Substitutions in a Minibinder Against a Bacterial AAA-Type ATPase

The target is a bacterial ATPase AAA-type core domain-containing protein.

Target sequence: MPNLNSLALSSNVTFFGGGNGLYILDEPEAALSPIKQMAMLTIINELVKKKSQFIIATHSPILMAYPDADIFVIDDDGIMKTPYKKTDNYIITRKFLENPEKMMGYLFE

Starting binder sequence: MTEEQRADLVALSMLVAERLAYYGERMDSDPEARAEYEKTLEFGVLLVAFMVGLRGKKPVDRGLFRRAMRAAFPDIDPDEFLRRFFN

In silico complex, binder last:
């Protein structure tokens, strides 16, 4: 685990092109608290207002909640545009946080 | 990853960004621009997944990648591109 963060940081930001920037971010939520992930949404929103574009590889239900984001789920069968509330990231995280004790009961049986 | 492989990924990402900007401005009034925007966006997402897969995560399906590249960039040979990363 200790060497993966250096690779993620080195590849998280990509070239500005055509007068409007494109940011490619690879799991930018790594090592960030939930409050810092929310602060990142603020930064993303300011850049989007200035016509920047983002493609973000993420597992974060906080980052995925960005309004009007197109979410693409990629699996062995293909790529599918998926509503936020139908993603496993949203569904599983929400259910876990609503009742962690119940979920631990299922996980440990 | 070599410097040549990184330059190829950067160049292709720049082409994706340029096309998304171009077709994005036109897609509300032009159905052909909307179709091109959607193809380009799908490929851009797969390009990001490809870059993530090169770093030791699950690789994106090469058949899916080839089809999306050919749809968005018909003048690029996807087999020649992929050869630079897997041979």
């Amino acid at each position: 685990m200790p060497n993966l963060n250096s690779l993620a940081l080195s590849s998280n930001v990509t070239f500005f092109g055509g007068g409007n920037g494109l940011y490619i971010l690879d799991e930018p939520e790594a090592a960030l608290s939930p409050i810092k992930q929310m602060a990142m949404l603020t930064i993303i929103n300011e850049l989007v207002k200035k016509k920047s574009q983002f493609i973000i590889a993420t597992h974060s239900p906080i980052l995925m909640a960005y309004p009007d984001a197109d979410i693409f789920v990629i699996d062995d069968d293909g790529i599918m545009k998926t509503p936020y509330k139908k993603t496993d990231n949203y569904i599983i995280t929400r259910k876990f946080l609503e009742n962690p004790e119940k979920m631990m009961g299922y996980l440990f049986e | 990853m070599t410097e040549e492989q990184r330059a190829d990924l950067v160049a292709l990402s720049m082409l994706v960004a340029e096309r998304l900007a171009y077709y994005g401005e036109r897609m509300d009034s032009d159905p052909e621009a909307r179709a091109e925007y959607e193809k380009t966006l799908e490929f851009g997402v797969l390009l990001v997944a490809f870059m993530v897969g090169l770093r030791g995560k699950k690789p994106v399906d090469r058949g899916l990648f080839r089809r999306a590249m050919r749809a968005a960039f018909p003048d690029i040979d996807p087999d020649e591109f992929l050869r630079r990363f897997f041979n």

All structures and binding outcomes described here come from computation, and none has been measured.

With leucine in place of the binder's Ala49, the first candidate is predicted to hold the target less firmly. Ala49, in the second helix, only grazes target Ile74, and the leucine variant cannot be placed reliably on the target. A side chain this long may not fit there. The starting binder remains the working design.

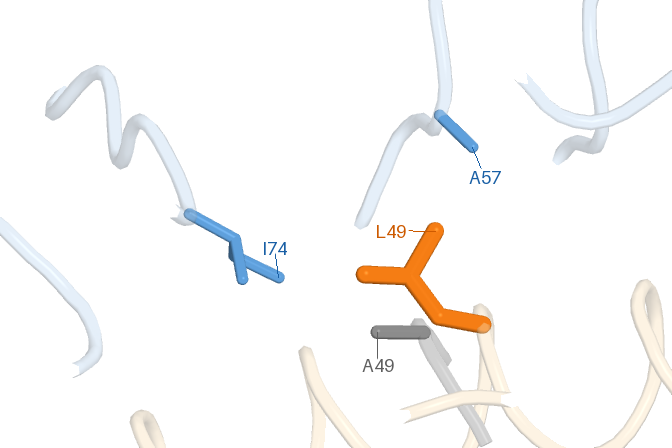
Leucine in place of Ala49 near target Ala57 and Ile74, with the old side chain gray, the new one orange and target residues blue. Only one of the repeated predictions is pictured each time, with dashes for its possible hydrogen bonds; the description keeps to bonds found in a majority of the models.

When glutamate replaces Gly44 and alanine replaces Val52, both in the second helix, the predicted complex is weaker. Gly44 lies at the edge of target Ile55, and Val52 rests against target Asp26. The new contacts are uncertain, but a charge beside a hydrophobic residue and a shortened side chain could each contribute.

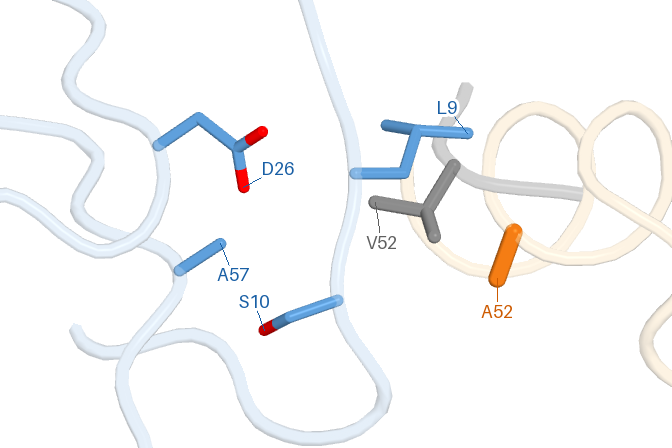
Alanine in place of Val52, with target Leu9, Ser10, Asp26 and Ala57.

Following substitution of leucine for Glu42 and glutamine for Arg55, the binder is expected to bind more weakly. Glu42 lies against target Ile79, while Arg55, further along the second helix, forms a salt bridge with target Asp26. No dependable complex emerges. Neutral glutamine cannot keep that ion pair, although its effect is not separable from the leucine's.

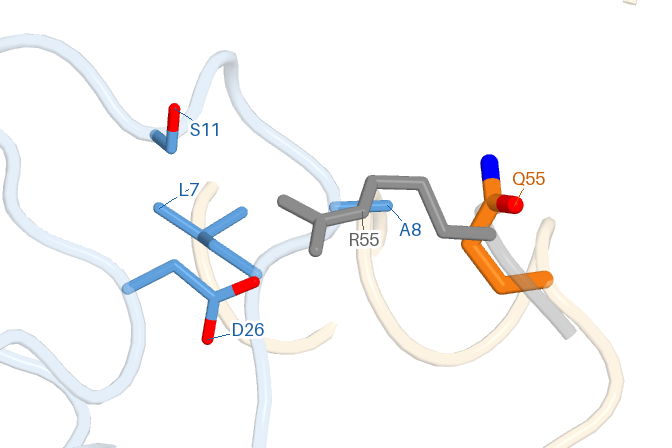
Glutamine in place of Arg55, with target Leu7, Ala8, Ser11 and Asp26.

Predicted binding is impaired with leucine in place of Met14, histidine in place of Glu42, tyrosine in place of Gly44 and arginine in place of Ala49. Met14, in the first helix, has no consistent contact, and the other three meet target Ile79, Ile55 and Ile74, respectively. The candidate's position is unresolved. Crowding is plausible, since two very small residues become large ones.

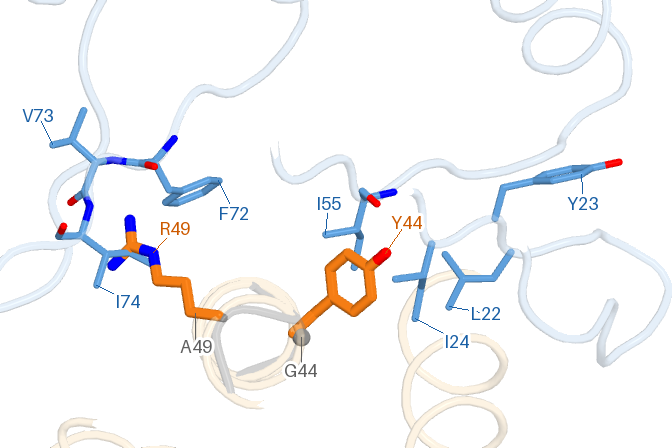
Tyrosine in place of Gly44 and arginine in place of Ala49, laid onto the earlier pose near target Ile24, Ile55, Phe72 and Ile74.

Here valine for Ala21, glutamine for Met51, isoleucine for Lys57 and lysine for Leu64 together lower predicted binding. In the working design, Ala21 brushes target Gln53, Met51 covers target Ile24, the loop residue Lys57 pairs with target Glu27, and Leu64 in the third helix meets target Gly78. The model cannot settle on a new arrangement. Removing a salt bridge and making two nonpolar contact residues polar may all play a part.

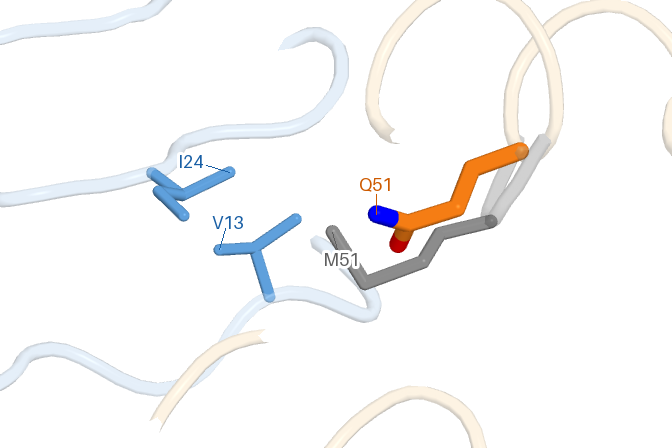
Glutamine in place of Met51, with target Val13 and Ile24.

With aspartate in place of Ala17 and phenylalanine in place of Leu20, the binder is modelled as holding the target less firmly. These first-helix residues originally touch target Leu22 and Gln53, respectively. The variant has no trustworthy placement, and either the charge beside Leu22 or the added aromatic bulk could be responsible.

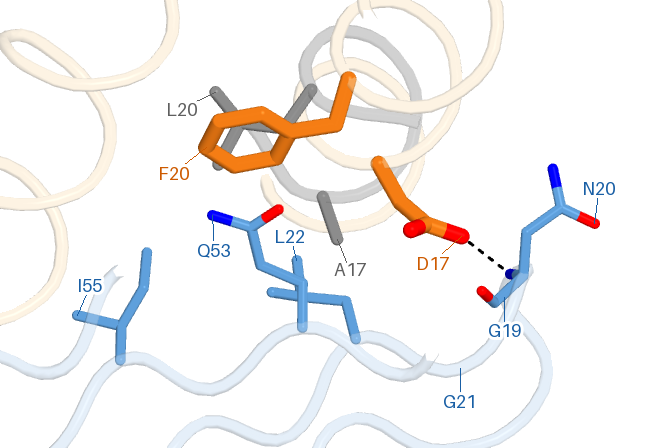
Aspartate in place of Ala17 and phenylalanine in place of Leu20, with target Gly19, Asn20, Leu22 and Gln53.

When glutamine replaces Met14, tyrosine replaces Leu41, leucine replaces Val45 and histidine replaces Lys57, the computed complex is weaker. Leu41 and Val45 share target Phe72, and Val45 also reaches target Ile74 and Ile79. The new interface is undetermined. Reshaping this hydrophobic cluster may be costly, as may giving up the lysine that pairs with target Glu27.

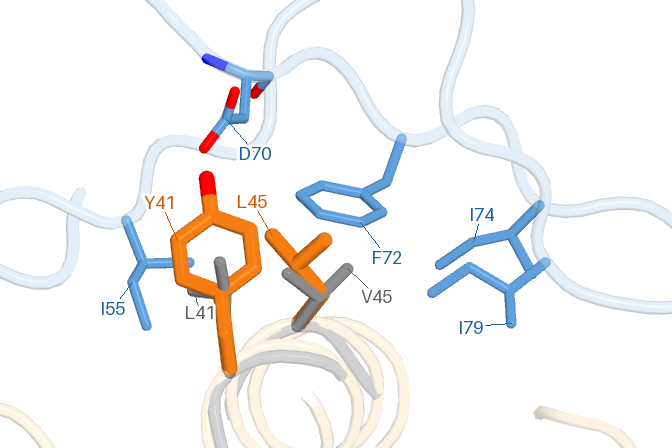
Leucine in place of Val45 and tyrosine in place of Leu41, laid onto the earlier pose near target Phe72, Ile74 and Ile79.

Following substitution of alanine for Leu20 and glutamate for Arg55, the binder is predicted to bind more weakly. No reliable structure shows why. Alanine may fall short of target Gln53, which Leu20 touches, and glutamate would put a negative charge where target Asp26 had a positive partner.

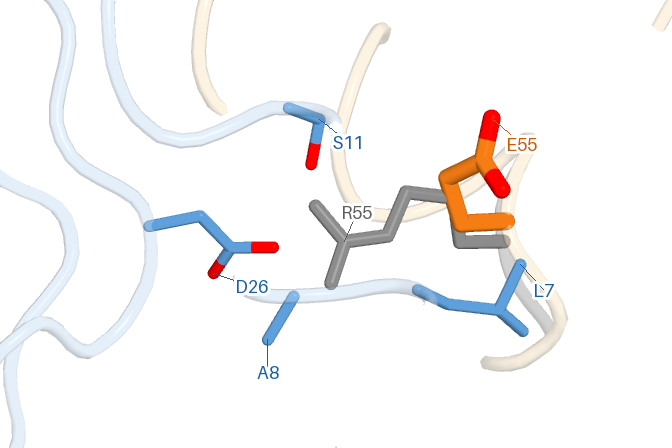
Glutamate in place of Arg55, laid onto the earlier pose near target Leu7, Ala8, Ser11 and Asp26.

Modelled binding is impaired with tyrosine alone in place of Val45. Valine nestles among target Phe72, Ile74 and Ile79, whereas the tyrosine variant finds no convincing placement. The site appears ill suited to a large, rigid ring with a polar tip.

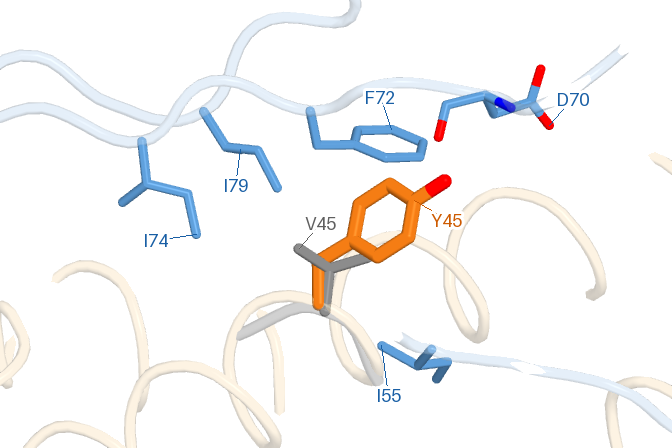
Tyrosine in place of Val45, laid onto the earlier pose near target Ile55, Phe72, Ile74 and Ile79.

Here arginine in place of Ala17 lowers expected binding. The alanine methyl group sits against target Leu22, and the arginine's contacts cannot be established. Together with the aspartate candidate, this suggests that the position tolerates bulk or charge poorly. The working design is still the starting binder.

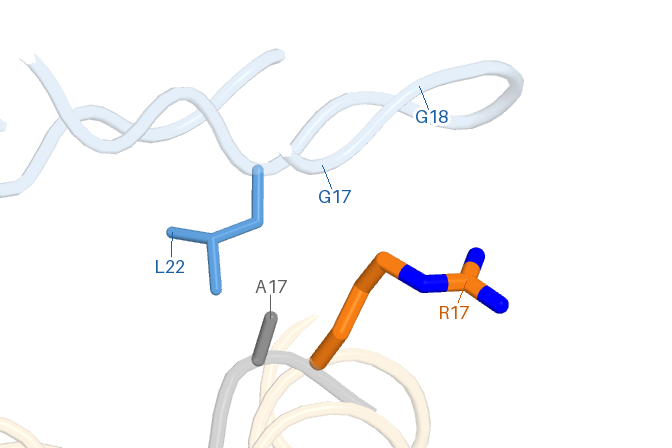
Arginine in place of Ala17, with target Gly17, Gly18 and Leu22.

With lysine in place of Arg55, the binder is predicted to hold the target about as firmly. Lysine keeps the salt bridge to target Asp26, though it loses arginine's close packing against that residue. Positive charge thus seems to matter more than shape, consistent with the glutamine and glutamate candidates. Arginine is retained.

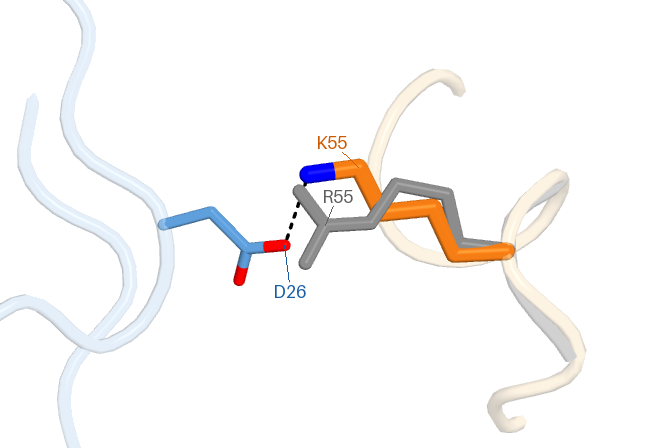
Lysine in place of Arg55 beside target Asp26, with the old binder laid onto the new pose.

When glycine replaces Ala17, the predicted complex is tighter. The contact with target Leu22 gives way to a hydrogen bond between the binder's backbone and target Gln53. Glycine usually costs helix stability, but having no side chain may let the first helix approach more closely, which would also account for the results with larger residues. This candidate becomes the working design.

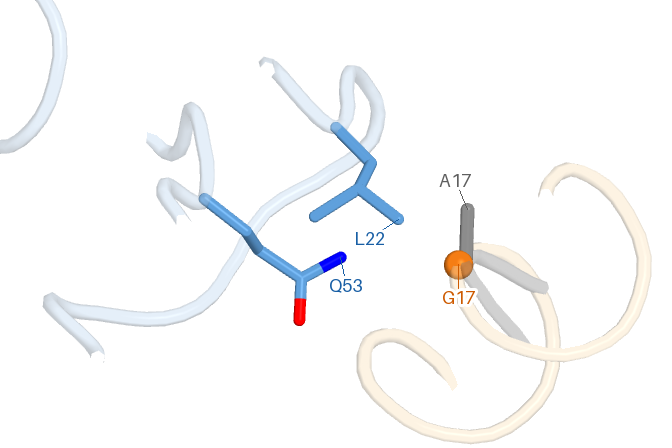
Glycine in place of Ala17 near target Leu22 and Gln53, with the old binder laid onto the new pose.

Following substitution of threonine for Ser13 and serine for Val52, the binder is expected to bind more strongly. Ser13, in the first helix, only skims target Leu22 and Ile24, whereas threonine, with its extra methyl group, settles against Ile24. Val52, which by now lies against target Ala8 and Leu9, becomes a serine that hydrogen-bonds to target Asp26, something the earlier alanine side chain could not do. Either change may supply the gain, and both enter the working design.

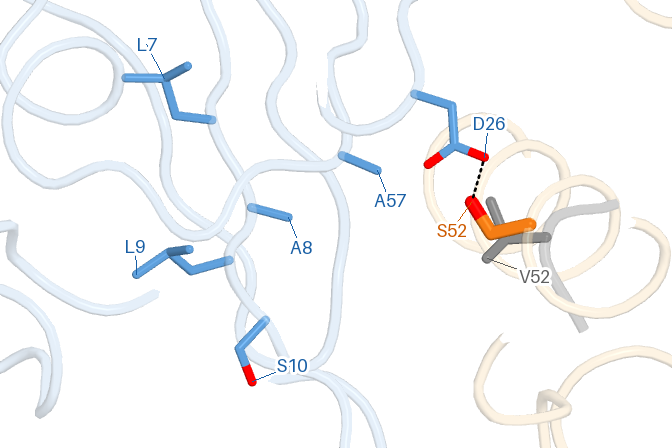
Serine in place of Val52, with target Ala8, Leu9, Ser10 and Asp26.

Computed binding is impaired with isoleucine in place of Val45. Isoleucine keeps valine's contacts with target Phe72, Ile74 and Ile79 and also reaches target Val13. The contacts do not explain the loss, and they show that touching more of the target need not help. Valine stays.

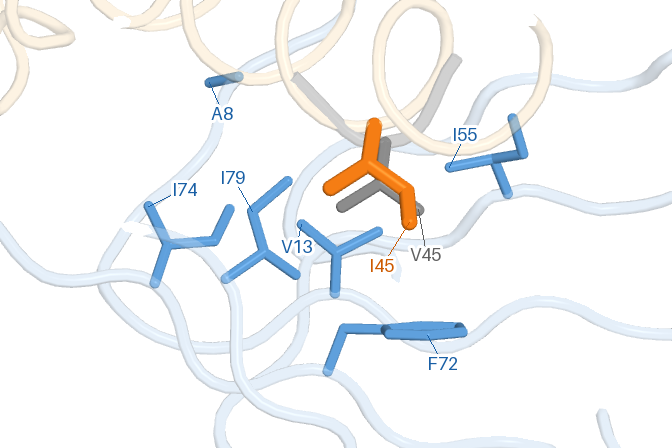
Isoleucine in place of Val45, with target Val13, Phe72, Ile74 and Ile79.

Here leucine in place of Val45 lowers predicted binding. It still meets target Phe72 and Ile79 but loses Ile74. With the surrounding binder residues unchanged, anything larger than valine seems to fit less well, and the working design is kept.

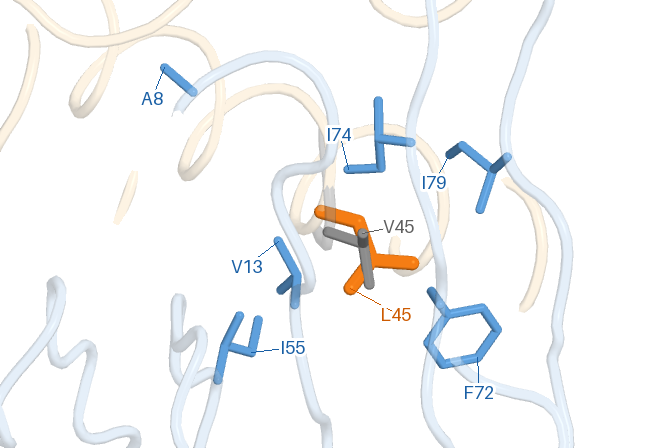
Leucine in place of Val45, with target Val13, Phe72, Ile74 and Ile79.

With leucine in place of Val45, alanine in place of Val48, valine in place of Ala49 and methionine in place of Leu64, the binder is predicted to hold the target far more firmly. The binder shifts on the target, and Leu45 now lies against target Val13 and Phe72. Ala48 only grazes target Ile24 and Ile55, where valine sat closely, and Val49 lightly touches target Ser11, Val13 and Ile74. Met64 extends the contact at target Gly78 to Asp76 and Ile79.

Elsewhere, binder Val16 gains target Leu22, and Arg55 lies snugly against target Asp26. Binder Leu46 loses target Ile74, however, and binder Asp61 comes near the like charge of target Asp76. Since leucine at 45 is unfavorable alone, its effect evidently depends on its companions. Shrinking residue 48, one helical turn away, may allow the helix to reseat, but no single substitution can be credited. All four are carried forward.

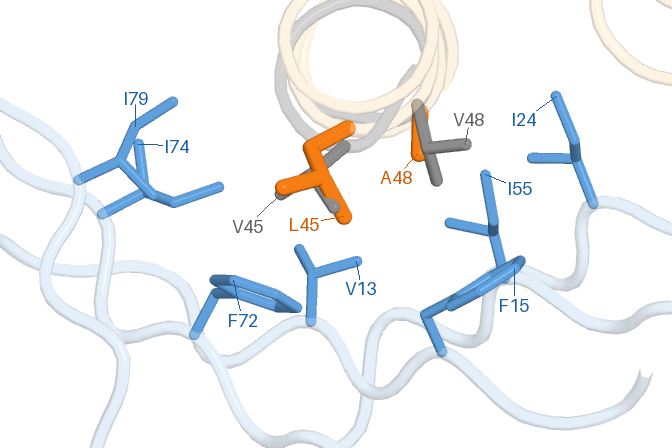
Leucine in place of Val45 and alanine in place of Val48, with target Val13, Ile24, Ile55, Phe72, Ile74 and Ile79.

This candidate is the best overall, with a confidently modelled interface and predicted binding far stronger than that of the starting binder.

Final binder sequence: MTEEQRADLVALTMLVGERLAYYGERMDSDPEARAEYEKTLEFGLLLAVFMSGLRGKKPVDRGMFRRAMRAAFPDIDPDEFLRRFFN

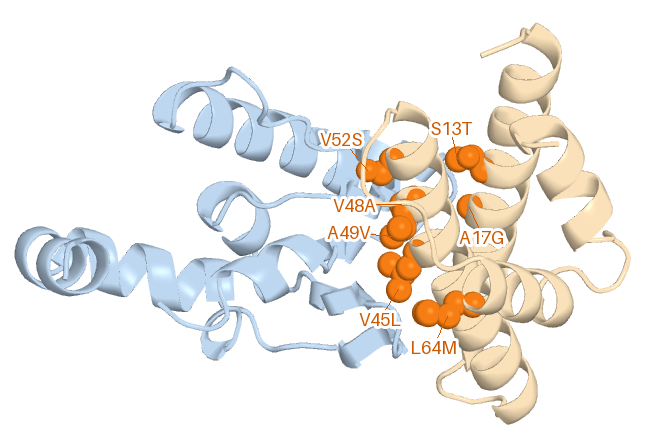
The final complex, with the target pale blue, the binder pale orange and side chains that differ from the start as orange spheres.

The predictions favor a binder that covers the hydrophobic face of the target's strands with mostly moderate-sized nonpolar side chains. Binder Leu20, Leu41, Leu45, Leu46 and Met64 cover target Val13, Phe15, Phe72 and Ile79, while binder Thr13, Val16, Leu47 and Met51 cover target Leu22 and Ile24. Binder position 17 does best as glycine, with its backbone bonded to target Gln53. Positions 45, 48 and 49 are best chosen together: valine is preferred at 45 in the original setting, while leucine, alanine and valine do well as a set alongside Met64.

At the target's acidic edge, the predictions favor positive charges and hydrogen-bond donors. Binder Ser52 bonds to target Asp26, and either arginine or lysine at 55 can pair with it. Binder Lys57 pairs with target Asp26 and Glu27, and Lys58 with target Asp76. The models argue against arginine at 17, tyrosine at 45 and lone enlargements at 45 or 49. With less certainty, because the evidence comes from combined substitutions, they also discourage bulk or charge at 44, polar residues at 51 and 64, and loss of positive charge at 55 or 57.